# Fitting a nanobody to a strand and a helix of RelB

The site on the addiction module antitoxin RelB, from Bacteria candidate phyla, posed a mixed chemical problem. One part was a strand bearing aliphatic, aromatic and basic side chains, and the other was a helical surface crowded with both positive and negative charges. A nanobody had to accommodate both with its loops.

Target sequence, possibly one domain of the protein: MKYAIRYSTLIDWKRFQRIPRADQKRIKHAIEEKLTVSPEIFGKPLRQSLFGCRSLRVGEYRVIFKISGRMVDILLFGHRSVVYDTAKKILG

Starting nanobody: QVQLQESGGGLVQPGSSLRLSCAASGFTFSDYAMHWVRQAPGKGPEWVSIIMGISGSTNYATSVKGRFSISRDNPSKTLYLQMNSLRPEDSAVYYCARNSEKYFNPGGLEGLDYRGQGTQVTVSS

A model of the two together, with the target as the first chain:
Amino acid sequence: MKYAIRYSTLIDWKRFQRIPRADQKRIKHAIEEKLTVSPEIFGKPLRQSLFGCRSLRVGEYRVIFKISGRMVDILLFGHRSVVYDTAKKILG
Amino acid sequence: QVQLQESGGGLVQPGSSLRLSCAASGFTFSDYAMHWVRQAPGKGPEWVSIIMGISGSTNYATSVKGRFSISRDNPSKTLYLQMNSLRPEDSAVYYCARNSEKYFNPGGLEGLDYRGQGTQVTVSS
Repeated sequence: MKYAIRYSTLIDWKRFQRIPRADQKRIKHAIEEKLTVSPEIFGKPLRQSLFGCRSLRVGEYRVIFKISGRMVDILLFGHRSVVYDTAKKILG
Repeated sequence: QVQLQESGGGLVQPGSSLRLSCAASGFTFSDYAMHWVRQAPGKGPEWVSIIMGISGSTNYATSVKGRFSISRDNPSKTLYLQMNSLRPEDSAVYYCARNSEKYFNPGGLEGLDYRGQGTQVTVSS
């Protein structure tokens, strides 16, 4: 494990809690297992207004994050159908 | 309400083994990464080891790697540290610590939100 994980204060934890509990655990498990080791491999770089961010796929969900040195900043979570539009509004 | 209580420390000779335990209560134990941290007299705290709550993956400080083994039993809400081949420089108060929800550090002291009172380990000839 090489990277620390920081959950942004911008995360809507109420929206996360509405995700089914099994998917919440899968999302947390994927962050802990993949983004602590090789976030640049497991996270797809994003373009345009989301340049500098990456996206981790977890089933139907996506985790939007940034890498700064040995820190991974988790910026938001969401269903693949809405997550990028939400990210453009909040981050873009 | 979060409580962590360490036990299992003692006075031992070099080369001995000890197993530390940490009883956790007041939170959903399996959801949190847990750490061991130690502090020798006159020195700052030193991170020792982490174990993940869900994946069970572990990491160790280089000073203890190969000699110490962290484990957990989620049903009993107990964290363990098996310490083998103990050396005088391992003498310290050992604390179990919980990783916060907002910050996860796989090899450091930042992001720990609760710790216990500690258990003393003394290794002397």

None of these binders was made or assayed, so every structure and every effect on binding is a prediction. Residues are numbered sequentially along each chain, without an antibody numbering scheme. Each candidate carried one mutation of the best design so far and was compared with that design.

## Around the target's N-terminus

Changing the binder's proline 106 to arginine, in CDR3, gave a large predicted loss. Pro106 had rested against the target's Met1 and Tyr3, whereas the arginine candidate could not be placed reliably. A long, charged side chain was probably a poor substitute for a compact nonpolar ring against these residues.

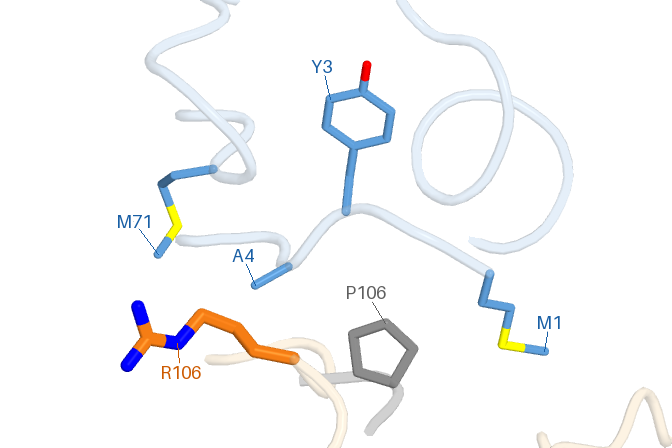
Proline 106 (gray) to arginine (orange), overlaid on the earlier pose, with target Met1, Tyr3, Ala4 and Met71 in blue. Only one of the repeated predictions is pictured each time, with dashes for its possible hydrogen bonds; the text follows the consensus of the predictions, so the two can differ.

Mutating proline 106 to asparagine also ranked far worse. No dependable binding geometry replaced the contacts with target Met1 and Tyr3. Since asparagine is small and neutral, size and charge could not explain both results, which suggested that proline's nonpolar surface or its restraint of the loop mattered. Pro106 stayed.

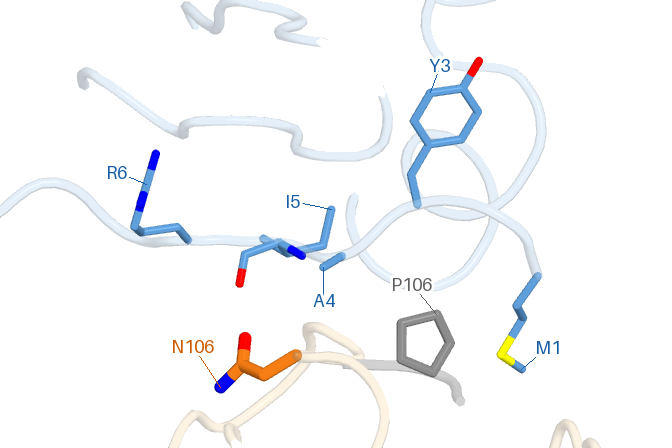
Proline 106 to asparagine, overlaid on the earlier pose, near target Met1, Tyr3 and Ala4.

In CDR2, methionine 52 to isoleucine left the ranking essentially unchanged. Isoleucine met the same target residues, Met1 and Glu32, and the binder's Phe104 picked up a contact with Glu32. Either hydrophobic side chain seemed able to fill this space, and Met52 was retained.

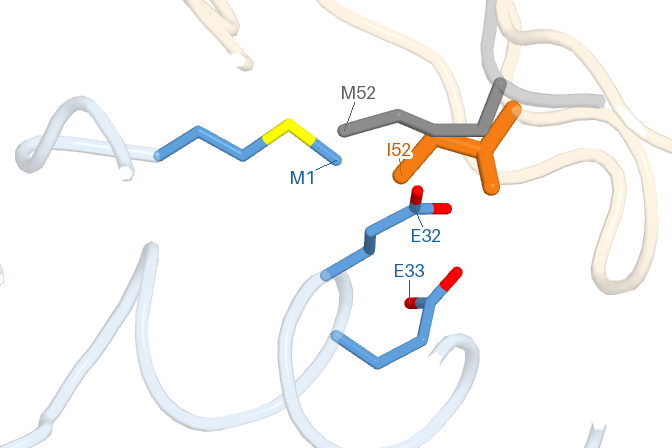
Methionine 52 to isoleucine beside target Met1, Glu32 and Glu33.

Phenylalanine 104 to glutamate, in CDR3, was predicted to weaken binding greatly. Phe104 had formed a backbone-to-backbone hydrogen bond with target Ile5 while packing against Ile5 and Thr36. With glutamate, the model found no convincing complex. The likely cost was stripping water from a carboxylate in a largely nonpolar spot.

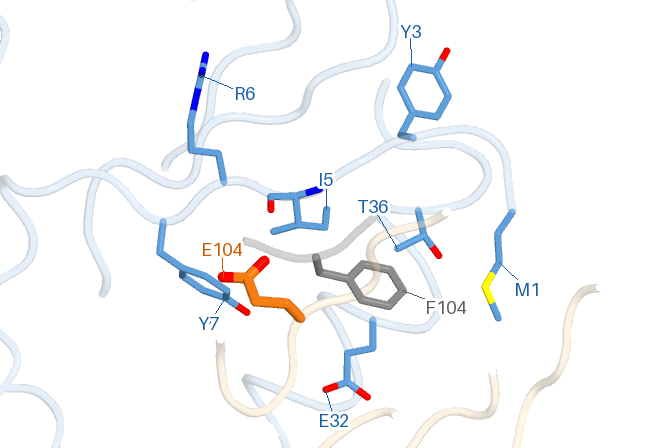
Phenylalanine 104 to glutamate, overlaid on the earlier pose, among target residues including Ile5, Glu32 and Thr36.

The candidate changing the neighbouring asparagine 105 to methionine ranked worse. Asn105 had lain against target Ala4, and the mutant's placement was uncertain. That contact alone did not explain the loss, although asparagine may have supported a turn in CDR3 that methionine favored less.

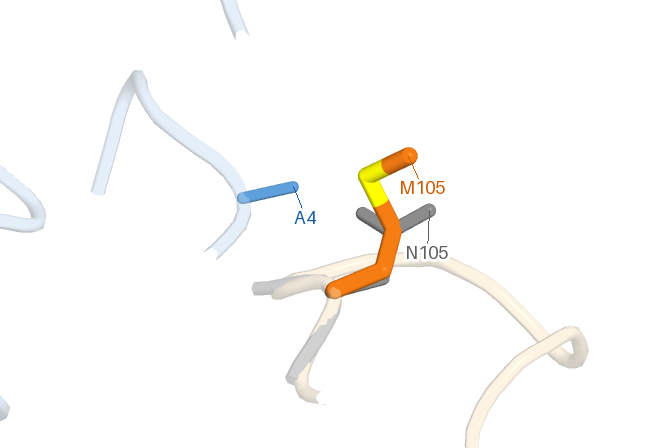
Asparagine 105 to methionine next to target Ala4.

Back in CDR2, methionine 52 to aspartate produced a large predicted loss. The packing on target Met1 and Glu32 gave way to a complex too uncertain to interpret. Given that isoleucine had been tolerated, the position appeared to need nonpolar bulk, and aspartate would also have brought a like charge close to Glu32.

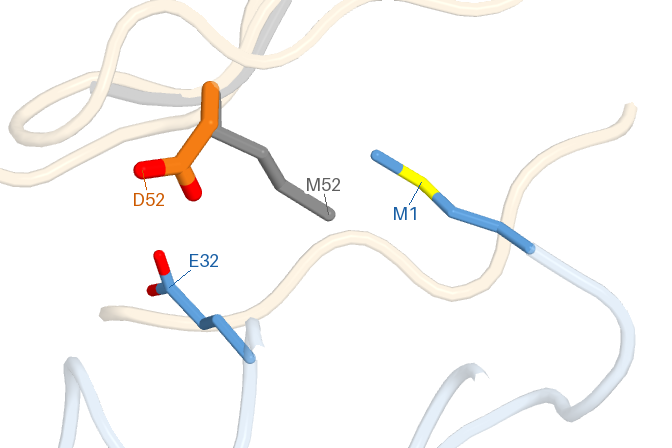
Methionine 52 to aspartate, overlaid on the earlier pose, with target Met1 and Glu32.

## The helix face and the strand edge

Isoleucine 54 to tyrosine, in CDR2, was predicted to strengthen binding. Ile54 had touched only His29 of the target helix. Tyr54 lay across Lys25, Lys28, His29 and Glu32 and made a backbone hydrogen bond to Glu32. Charged side chains have hydrocarbon stems that can support an aromatic ring, which plausibly contributed here. This candidate became the best design so far.

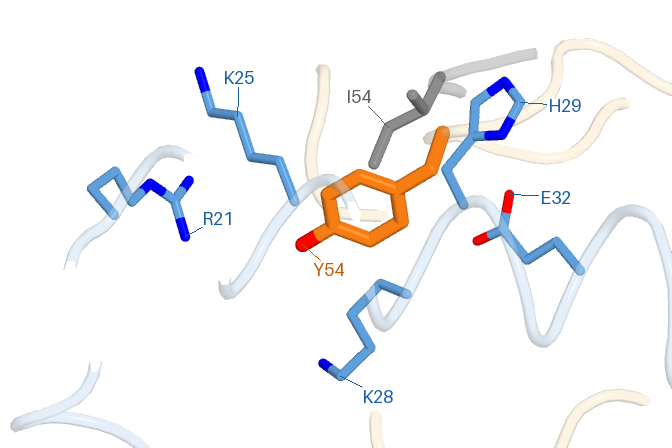
Isoleucine 54 to tyrosine with target Arg21, Lys25, Lys28, His29 and Glu32.

With lysine 102 changed to proline in CDR3, the design ranked far worse. The backbone of Lys102 had been hydrogen-bonded to that of target Tyr7, and the proline candidate had no trustworthy pose. Proline lacks an amide hydrogen and restricts backbone angles, so it probably disrupted the pairing along the strand edge.

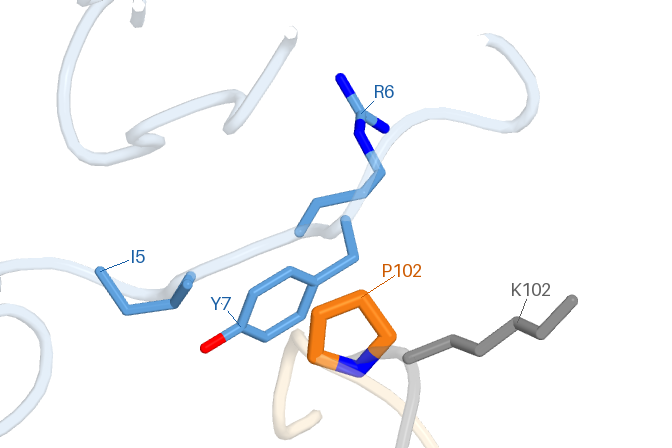
Lysine 102 to proline, overlaid on the earlier pose, alongside target Ile5, Arg6 and Tyr7.

Serine 55 to threonine, in CDR2, brought a predicted loss. Ser55 had packed against target His29 and Glu33 and hydrogen-bonded to Glu32 through both backbone and side chain. Threonine kept all of this and added packing on Glu32, while the binder's Ser57 reached target Met1. The contacts therefore did not account for the result, though the extra methyl group may have strained a close fit.

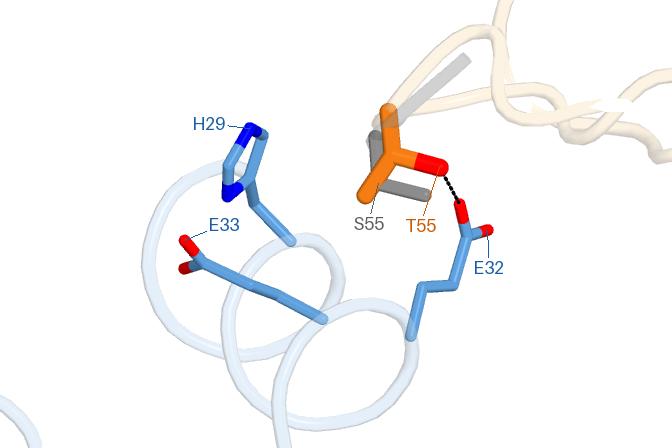
Serine 55 to threonine with target His29, Glu32 and Glu33.

Mutating the binder's phenylalanine 104 to tryptophan ranked worse. In the Tyr54 design, Phe104 had packed only on target Ile5, its backbone hydrogen-bond partner. Tryptophan preserved both interactions and extended to Glu32 and Thr36, but the binder's Ser55 lost touch with target Glu33. The larger ring may have gained its contacts at the expense of how CDR2 sat on the helix.

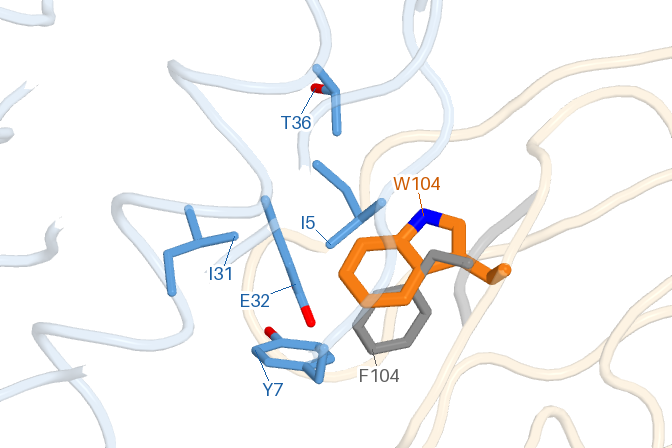
Phenylalanine 104 to tryptophan among target Ile5, Tyr7, Ile31, Glu32 and Thr36.

## The basic side of the helix

Glutamate 101 to arginine, in CDR3, was predicted to weaken binding sharply. Glu101 had only grazed target Tyr7, yet the mutant could not be positioned with confidence, so direct contacts offered little explanation. One possibility was that reversing the charge was unfavorable near basic target residues such as Lys28.

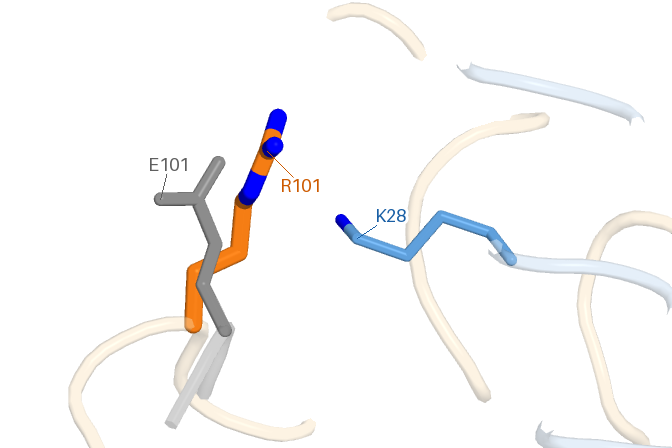
Glutamate 101 to arginine, overlaid on the earlier pose, with target Lys28.

In CDR1, aspartate 31 to alanine ranked far worse. Asp31 had formed a salt bridge with target Arg21, and without the carboxylate no reliable complex emerged. The charge pair probably helped to hold the nanobody at this end of the helix, something alanine's methyl group could not do.

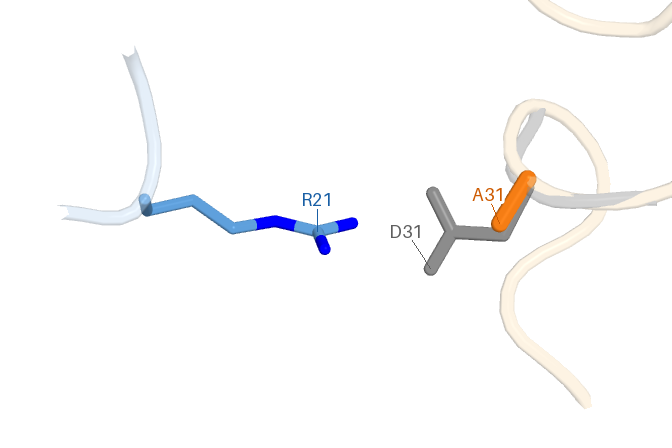
Aspartate 31 to alanine, overlaid on the earlier pose, with target Arg21.

Changing tyrosine 54 to aspartate in CDR2 caused a large predicted loss. Tyrosine had covered target Lys25, Lys28, His29 and Glu32, while the aspartate candidate had no well-defined placement. Nearby lysines were evidently not enough to favor an acid. Aspartate offered less nonpolar surface than either tyrosine or isoleucine and may have been repelled by Glu32. Tyr54 was kept.

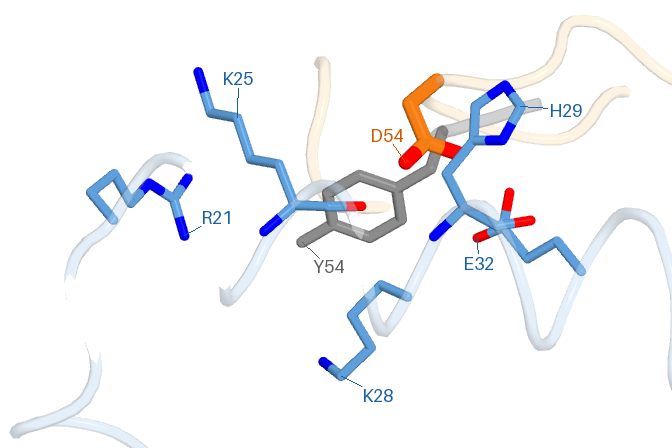
Tyrosine 54 to aspartate, overlaid on the earlier pose, with target Arg21, Lys25, Lys28, His29 and Glu32.

## The strand and its aromatic and acidic neighbours

Lysine 102 to tyrosine, in CDR3, gave a predicted gain. The backbone hydrogen bond with target Tyr7 survived, and the new ring added packing against Tyr7 and Trp13. Aromatic contact on top of intact strand pairing was a reasonable explanation in this design. Tyr102 joined Tyr54 in the best design so far.

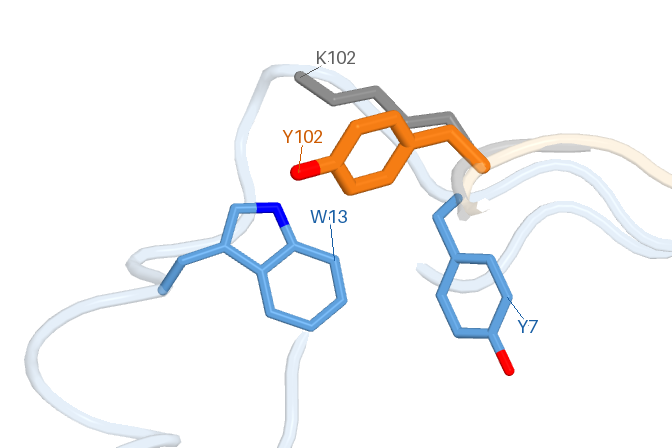
Lysine 102 to tyrosine beside target Tyr7 and Trp13.

The candidate changing serine 55 to aspartate in CDR2 ranked far worse. Ser55 had sat against target His29, Glu32 and Glu33, with a backbone hydrogen bond to Glu32, but Asp55 merely brushed His29. The binder's Met52 also lost Glu32, and its Tyr54 lost Lys25 and Lys28, although Phe104 gained contact with Glu32. Repulsion from the target's glutamates probably loosened the whole loop.

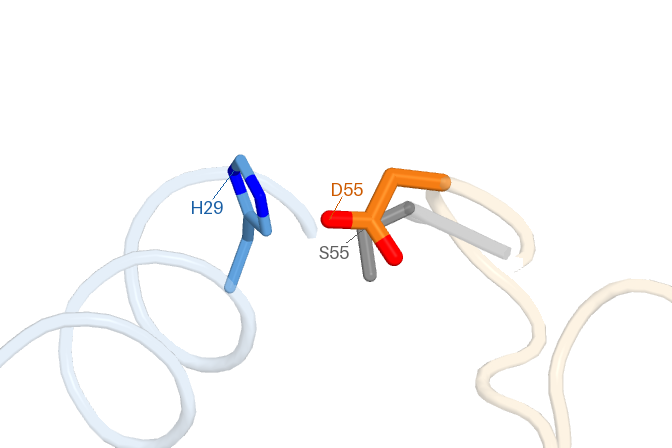
Serine 55 to aspartate near target His29, with the earlier binder overlaid on the new pose.

Phenylalanine 104 to isoleucine, in CDR3, ranked better. Isoleucine held the backbone hydrogen bond with target Ile5 but gave up the ring's packing on Ile5 and Thr36, and the binder's Asn105 lost its contact with Ala4. These changes did not explain the improvement. A smaller, beta-branched hydrophobic residue may have favored the extended backbone needed for strand pairing. Ile104 was carried forward.

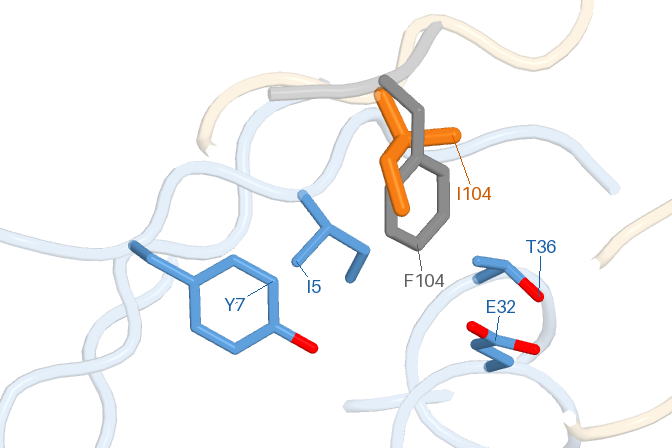
Phenylalanine 104 to isoleucine among target Ile5, Tyr7, Glu32 and Thr36.

Reverting the binder's tyrosine 102 to lysine made no appreciable difference to the ranking. Packing on target Tyr7 and Trp13 disappeared, while the backbone hydrogen bond with Tyr7 remained. With Ile104 present, the aromatic contact seemed to matter less than it had with Phe104. The best design so far kept Tyr102.

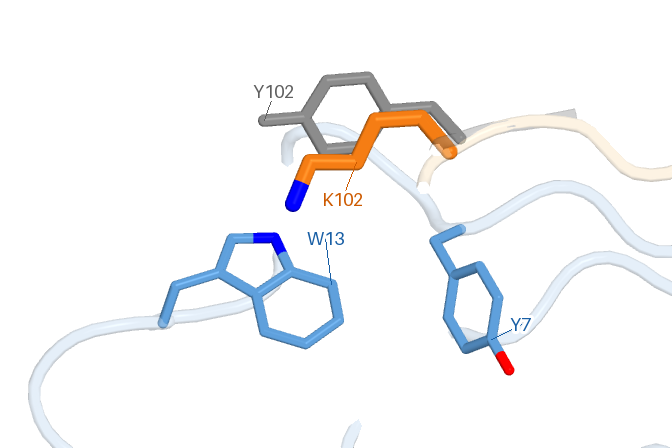
Tyrosine 102 to lysine beside target Tyr7 and Trp13.

## The whole interface

The best design overall combined isoleucine 54 to tyrosine, lysine 102 to tyrosine and phenylalanine 104 to isoleucine. It ranked far better than the starting nanobody, and its interface was predicted with confidence.

Final nanobody: QVQLQESGGGLVQPGSSLRLSCAASGFTFSDYAMHWVRQAPGKGPEWVSIIMGYSGSTNYATSVKGRFSISRDNPSKTLYLQMNSLRPEDSAVYYCARNSEYYINPGGLEGLDYRGQGTQVTVSS

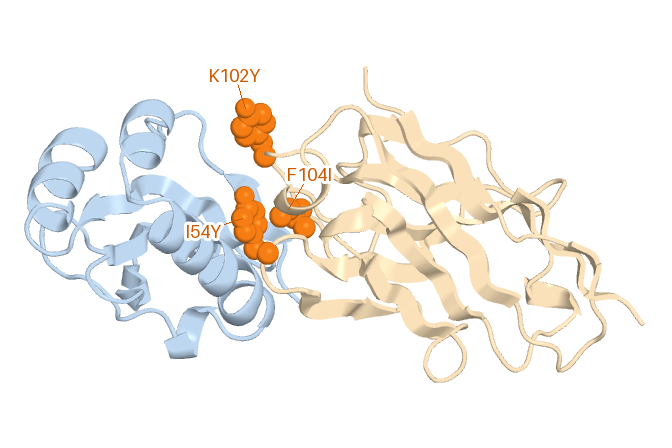
The final complex, with the target in pale blue, the binder in pale orange and the side chains that differ from the start as orange spheres.

Along the strand, the predictions favored a CDR3 that paired its backbone with target Tyr7 and Ile5 through positions 102 and 104. Position 104 did best with a moderately sized hydrophobic residue, isoleucine ranking above phenylalanine and phenylalanine above tryptophan. Position 102 accepted tyrosine or, alongside Ile104, lysine. Asn105 and Pro106 were preferred to the replacements tried, with the proline finally resting on target Met1, Tyr3 and Ala4. The binder's Tyr103 packed against Ala4, Arg6 and Met71 but was never varied.

On the helical side, the predictions favored a hydrophobic residue at binder position 52, a tyrosine at 54 spanning target Lys25 to Glu32, and a small, neutral serine at 55. They also favored keeping the binder's acidic Asp31 and Glu101. The changes to avoid were acids at 52, 54, 55 or 104, extra bulk at 55 or 104, proline at 102, and polar or charged replacements for Pro106.